Side-chain swaps in a nanobody against TusB

Target, protein TusB from Gammaproteobacteria: MTLHLVTASPFSSPALEQCLAQLGDKDGILLLEDGVYALNAPSWQRRLNALNQPVYVLQSDCLARGMGESPALFHSVDMASVVELTLEYNNSLTWT

Starting nanobody, numbered sequentially along the chain: EVQLVESGGGLVQAGGSLRLSCVASGILDPDSLSAWYRQPPGNERDWVATILGDRLYYADSVKGRFTVSRDNAKNTLYLQMNSLEPEDTATYYCWDAGNRIWGQGTLVTVSS

The predicted pose of the binder on its target:
């Protein structure tokens, strides 16, 4: 069970594509920093919504970028919840 | 095997300052999430601060008073605590998500 932290925008980096290529069945994805910009692309929203794995979005990074509420299938979390997620998963990887 | 050891805790008067250190026995990935938690006596643990790369995050209760930092050359995380208050009394732990390891904790007691 790996928590994947995606910090780079899919508009400028292959980070999210690379993450999906290595995503295990019991893994989770956390979008933070510029990674939250994935939510600005309908094609990325559809790909992420099609996953069986949970997708988390750091609320403060969305607010800092002027973004609205995340879609219902994405879990909006604060940083305290992010740290709890790192404890719940067996390891974590950061994609930049 | 990486281990984390916190130090710098102690007894301090309200309004005082302390600097906590969390020394790793191996390499900490600078792109990994590291955090400080605290557990007040008889209560559940509370998140305090997070460092992820160059990014710093703080709980509202400590924002403006605490500063988290990292010295990559020394594989050490720091927590600078200023303007300490009695409610800051707790055992402080560091957590590194890359190695999935806790430190043993260091006790901070703030007297009025």
């Amino acid at each position: 069970m790996t928590l994947h932290l995606v910090t780079a925008s899919p508009f400028s980096s292959p980070a999210l594509e690379q993450c999906l290529a290595q995503l295990g069945d019991k893994d989770g994805i956390l979008l933070l920093e510029d990674g939250v910009y994935a939510l600005n692309a309908p094609s990325w929203q559809r790909r992420l919504n099609a996953l069986n794995q949970p997708v988390y979005v750091l609320q403060s990074d969305c607010l800092a970028r002027g973004m609205g509420e995340s879609p219902a299938l994405f879990h909006s979390v604060d940083m305290a919840s992010v740290v709890e997620l790192t404890l719940e998963y067996n390891n974590s990887l950061t994609w930049t | 095997e990486v281990q984390l050891v916190e130090s710098g805790g102690g007894l301090v008067q309200a309004g005082g300052s302390l600097r906590l250190s969390c020394v790793a026995s191996g390499i900490l990935d600078p792109d990994s999430l590291s955090a400080w938690y605290r557990q007040p006596p008889g209560n559940e643990r509370d998140w305090v601060a997070t460092i992820l790369g160059d990014r710093l995050y703080y709980a509202d209760s400590v924002k403006g008073r605490f500063t988290v930092s990292r010295d990559n050359a020394k594989n050490t995380l720091y927590l600078q605590m200023n303007s300490l208050e009695p409610e800051d009394t707790a055992t402080y732990y560091c957590w590194d998500a890359g190695n999935r390891i806790w430190g043993q904790g260091t006790l901070v007691t703030v007297s009025s």

All structures and changes in binding described here were computed, not measured.

1. D31Q+Y57M changed two binder loops. In CDR1, D31 had made a backbone hydrogen bond with target T94; in CDR2, Y57 had rested against target L58 and M79 and hydrogen-bonded to D61. The pair badly hurt predicted binding. No reliable complex emerged, so neither swap could be singled out, though methionine lacks tyrosine's hydrogen-bonding hydroxyl.

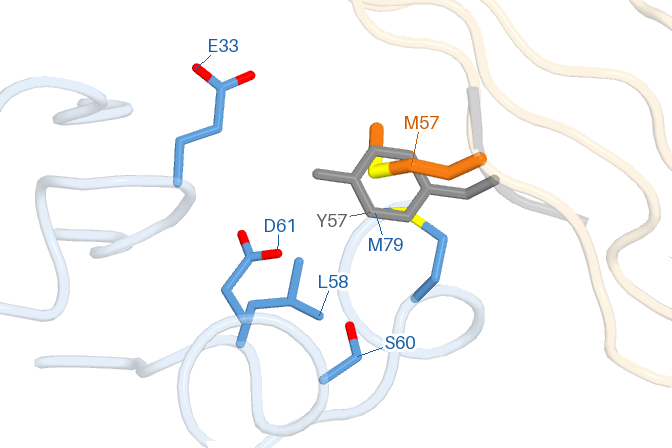
Y57M near target E33, L58, S60, D61 and M79, with the old side chain gray, the new one orange and target residues blue. The close-ups each come from a single predicted structure, whose polar contacts are dashed; the description keeps to bonds found in a majority of the models.

2. R55A shortened a CDR2 arginine that lay against target E33. Against the starting design, it likely won on binding by a wide margin and became the current lead. A55 still touched E33, and binder Y57 gained packing against target D61. The arginine had shown no salt bridge, so removing its bulk may have cost little while letting the loop settle.

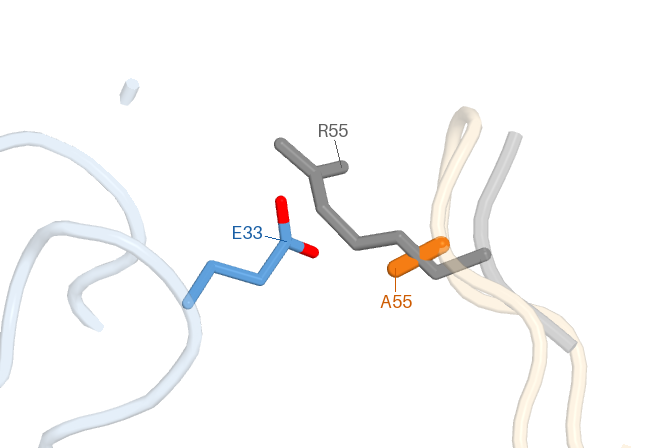
R55A beside target E33.

3. L52I reshaped a CDR2 side chain in contact with target L5 and L32. It was expected to raise affinity and was kept. I52 only grazed target L5, L32 and M79, but binder D31 now reached target T96, and binder L33 reached target T86. The benefit may therefore have come from a better seating of CDR1.

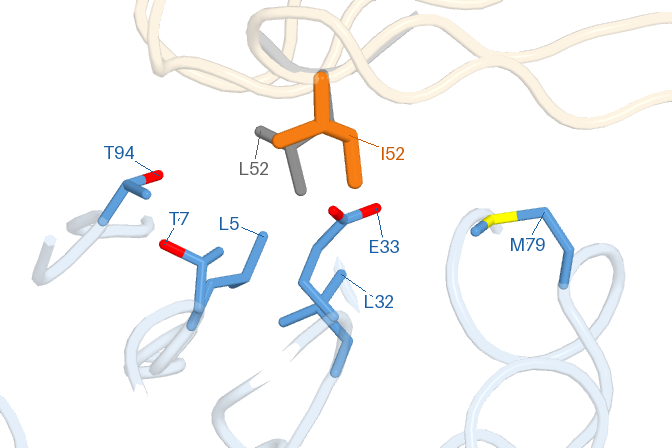
L52I among target L5, T7, L32, E33, M79 and T94.

4. D31E+T50R lengthened the CDR1 acid touching target T94 and T96 and replaced the CDR2 threonine touching target M79. The computed outcome was a large loss of engagement, with no dependable binding arrangement. A long, charged arginine plausibly suited the nonpolar M79 poorly, but its effect was not isolated.

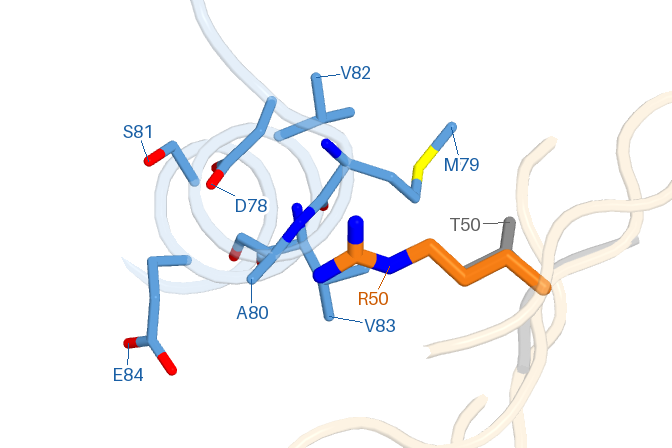
T50R laid onto the earlier design's pose, near target M79, A80, V83 and E84.

5. L33V+Y57E+A97P involved all three CDRs. Binder L33 had touched target L5 and T86, and binder A97 also met T86. Binder Y57 had hydrogen-bonded to target E33 and D61. The variant was predicted to bind far worse and could not be placed with confidence. Glutamate may have repelled those two acids, and proline may have distorted CDR3.

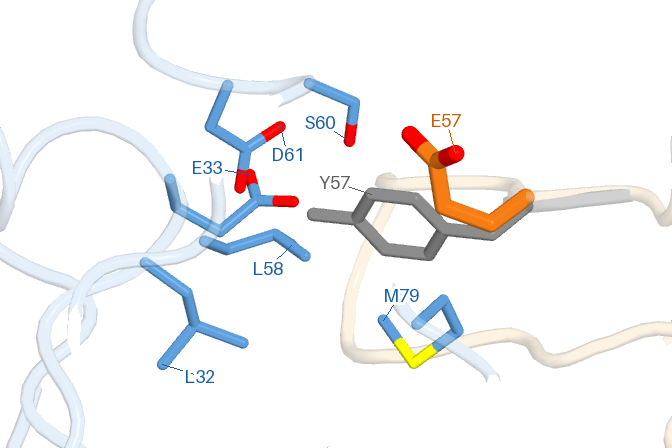
Y57E laid onto the earlier design's pose, near target E33, L58, D61 and M79.

6. L33Q+A55D+R100K replaced the leucine against target L5 and T86, the alanine against target E33, and the CDR3 arginine bonded to the target backbone at T86, L87, Y89 and N90. Together they severely hurt modelled binding, leaving no trustworthy pose. A polar group in a greasy site, adjacent acids and lysine's more limited hydrogen bonding were all possible causes.

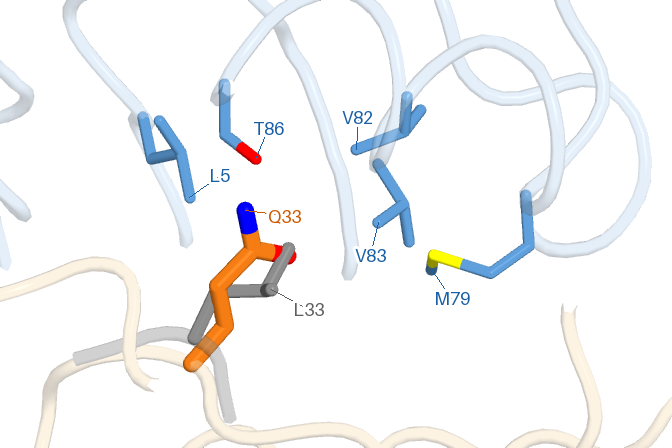
L33Q laid onto the earlier design's pose, near target L5, M79, V82, V83 and T86.

7. I52G+Y57F removed the side chain grazing target L5, L32 and M79, along with the hydroxyl of the tyrosine bonded to target E33 and D61. Against the current lead, it likely lost heavily on binding. The complex was too uncertain to interpret. The missing hydroxyl, a floppier CDR2, or both may have been responsible.

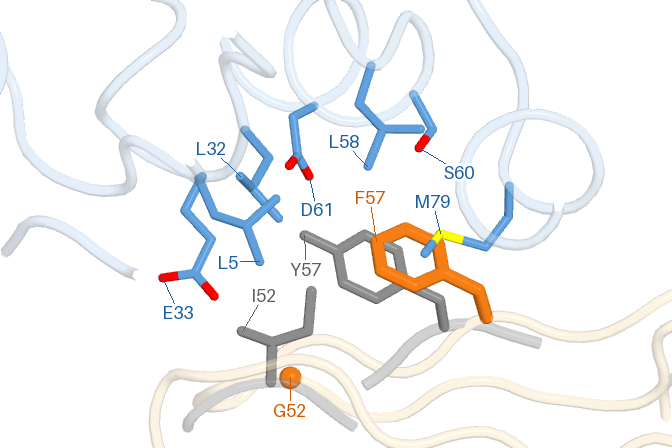
I52G+Y57F near target L5, L32, E33, L58, D61 and M79.

8. S34M+G53V enlarged one residue in CDR1 and one in CDR2, neither in steady contact with the target. The pair was expected to raise affinity and was carried forward. M34 made no lasting contact, while V53 brushed target T94 and T96. Binder I52 settled against target L5 and L32, though binder D31 left T96. Firmer CDR2 packing seemed a reasonable explanation, attributable to either swap or both.

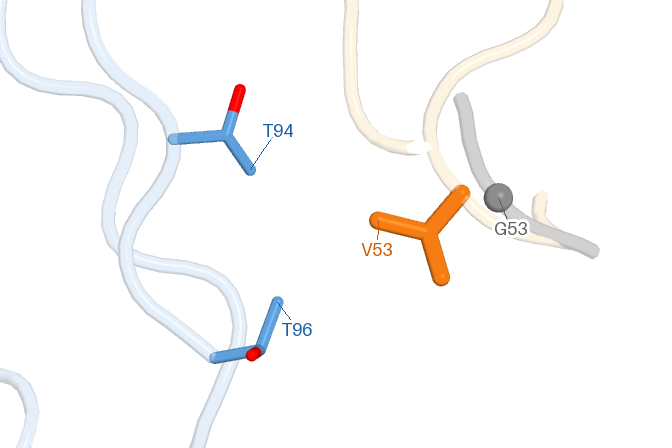
G53V near target T94 and T96.

9. D54T removed a charge from a CDR2 position with no persistent target contact. Predicted engagement was essentially unchanged, and the current lead stayed. T54 found no partner either, suggesting that this side chain lay outside the interface.

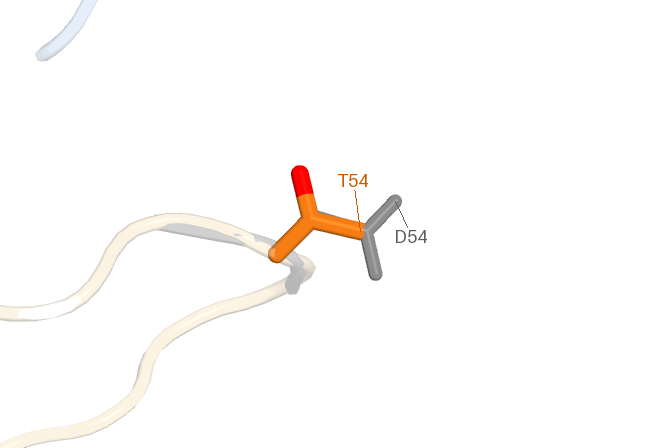
D54T, with no target residue close enough to draw.

10. D54T+L56T repeated that swap and also replaced a nearby CDR2 leucine, likewise clear of the target. The variant was predicted to bind about as well and was not adopted. Neither threonine made steady contact, which probably explained the tolerance.

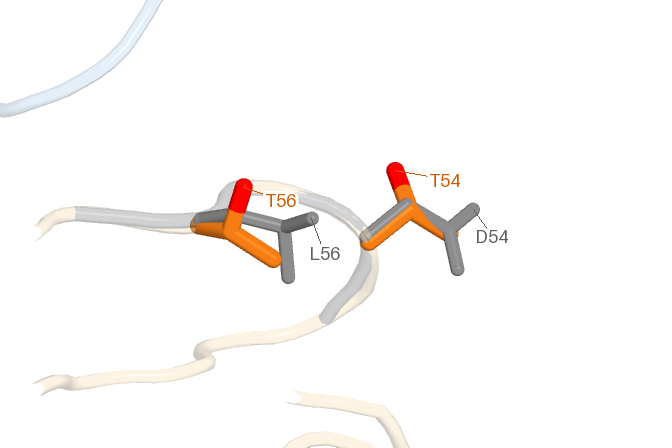
D54T+L56T, with no target residue within drawing range.

11. S32P put proline at a CDR1 position that lightly touched target T94. It greatly hurt computed binding, and no convincing pose remained. Proline restricts the backbone and removes its amide hydrogen, so it probably disturbed a loop shape that mattered more than the serine's faint contact.

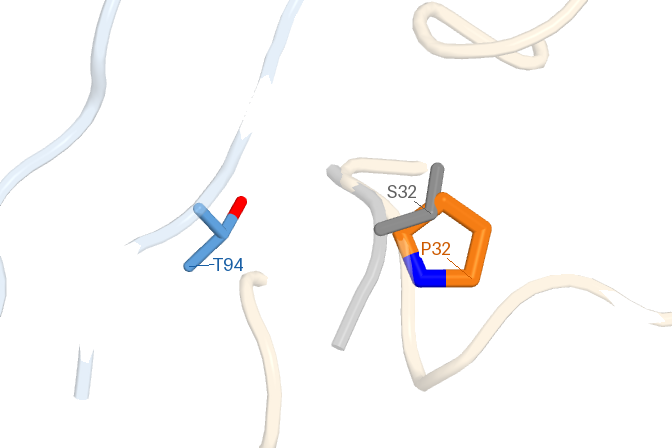
S32P beside target T94.

12. L33I+I52V altered two hydrophobic binder residues: L33, against target L5 and T86, and I52, against target L5, L32 and T94. Compared with the current lead, it likely lost on binding by a wide margin. I33 retained only L5, and V52 only L32. Although conservative, the replacements apparently lacked the shape or reach to span this patch.

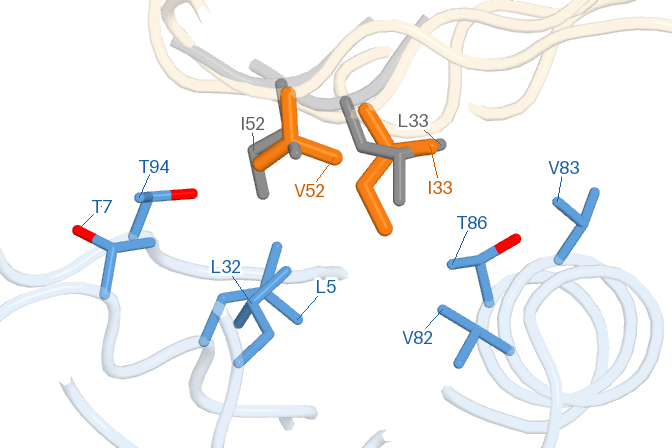
L33I+I52V near target L5, T7, L32, T86 and T94.

13. A35I+Y57W enlarged the CDR1 alanine on target V83 and the tyrosine bonded to target E33 and D61. It was expected to lower affinity sharply. I35 kept V83, and W57 kept target L58 and M79 but bonded to S60 instead of the acids. Binder Y37 lost its hydrogen bond to target E84, and binder L33 and I52 lost target T86 and L5, respectively. The bulk may have shifted the binder, outweighing new CDR3 contacts with target N91 and S92.

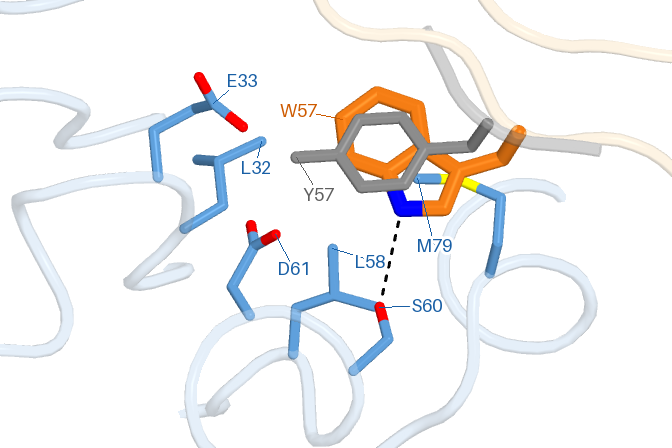
Y57W near target E33, L58, S60, D61 and M79.

14. D31S+A97G+R100L replaced the aspartate on target T94, the alanine on target T86 and S92, and the arginine bonded to the target backbone from T86 to N90. The modelled outcome was a large loss of engagement. S31 preserved its contacts, but G97 merely skimmed S92, and L100 touched T86 and N90 without hydrogen bonds. Binder W95 gained target V83, while binder L33, A35 and Y37 lost interactions. A loosened CDR3 anchor was a plausible cause.

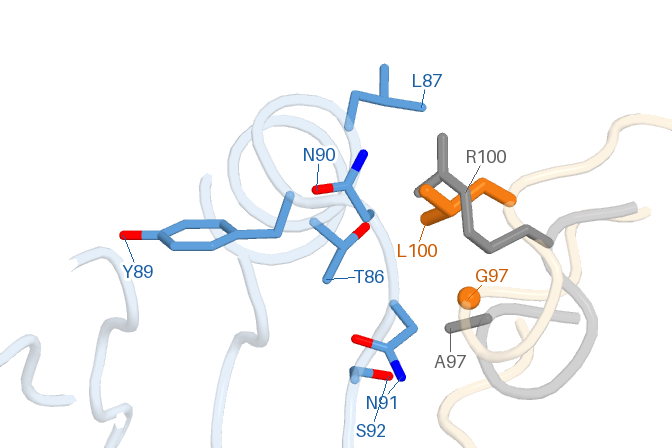
A97G+R100L near target T86, L87, Y89, N90, N91 and S92.

15. S32G+G98T+R100Y changed that arginine again, plus a serine grazing target T94 and a CDR3 glycine grazing target N91 and S92. The variant was predicted to bind better and became the current lead. G32 and T98 remained marginal contacts. Y100 kept the bond to target L87's backbone and lay against L87, Y89 and N90. Binder A97 paired backbone to backbone with target S92, and binder V53 reached target T7. Binder D31 traded target T94 for T96, and binder L33 lost target T86. Aromatic packing with a retained hydrogen bond may have helped, though no swap was tested alone.

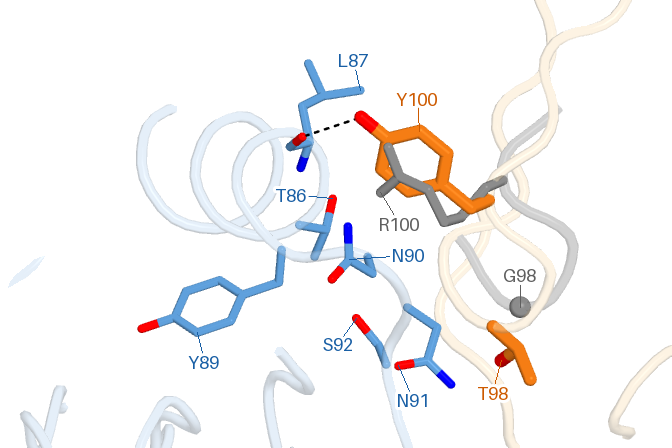
G98T+R100Y near target T86, L87, Y89, N90, N91 and S92.

16. D31N neutralized the CDR1 aspartate resting on target T96. It neither helped nor hurt predicted binding appreciably and was not kept. N31 made the same contact, suggesting that the charge mattered little there.

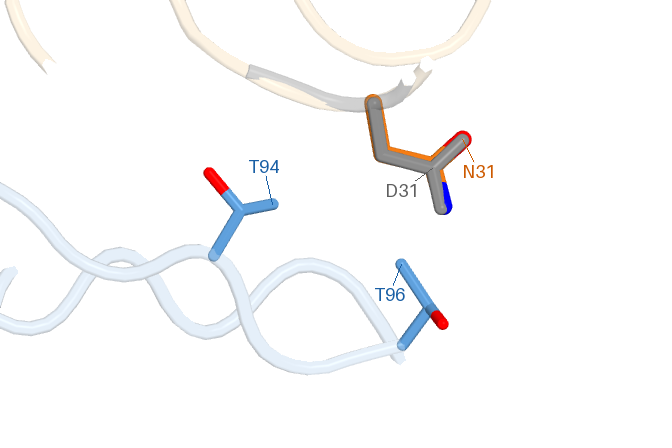
D31N near target T94 and T96.

The best design was variant 15, carrying S32G+S34M+L52I+G53V+R55A+G98T+R100Y. It was predicted to bind far better than the start, with a confidently modelled interface.

Final sequence: EVQLVESGGGLVQAGGSLRLSCVASGILDPDGLMAWYRQPPGNERDWVATIIVDALYYADSVKGRFTVSRDNAKNTLYLQMNSLEPEDTATYYCWDATNYIWGQGTLVTVSS

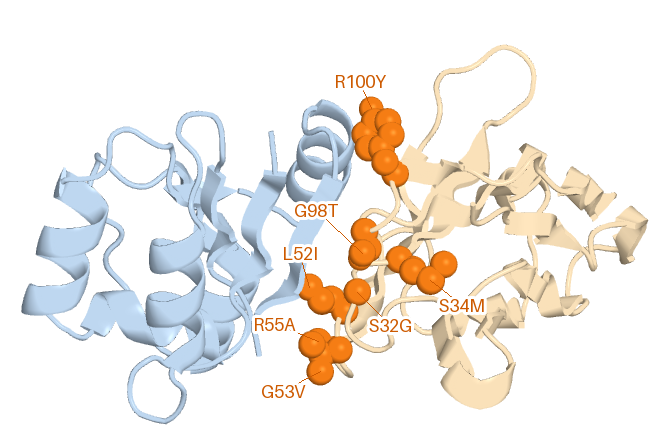
The final complex, with the target pale blue, the binder pale orange and side chains that differ from the start as orange spheres.

The predictions favored a binder that covered the target's helical M79–L87 stretch with aromatic and small side chains. Binder W47 and T50 met target M79, binder A35 and Y37 met target V83, and binder W95 and W102 met target L87. Binder Y37 and R45 added a hydrogen bond and a salt bridge to target E84.

Around that core, they favored binder tyrosine at 57, combining packing with bonds to target E33 and D61, and alanine over arginine at 55. Leucine at 33 and isoleucine at 52 suited the hydrophobic patch at target L5 and L32. In CDR3, the preferred combination had A97 pairing with target S92 and Y100 both packing and bonding to the target backbone.

Binder positions 54 and 56 tolerated threonine, and 31 tolerated asparagine. The predictions argued directly against proline at 32. Less certainly, since these came only in combinations, they disfavored replacing binder Y57 or L33, shrinking I52, adding bulk at 35 or 50, an acid at 55, glycine or proline at 97, and lysine or leucine at 100.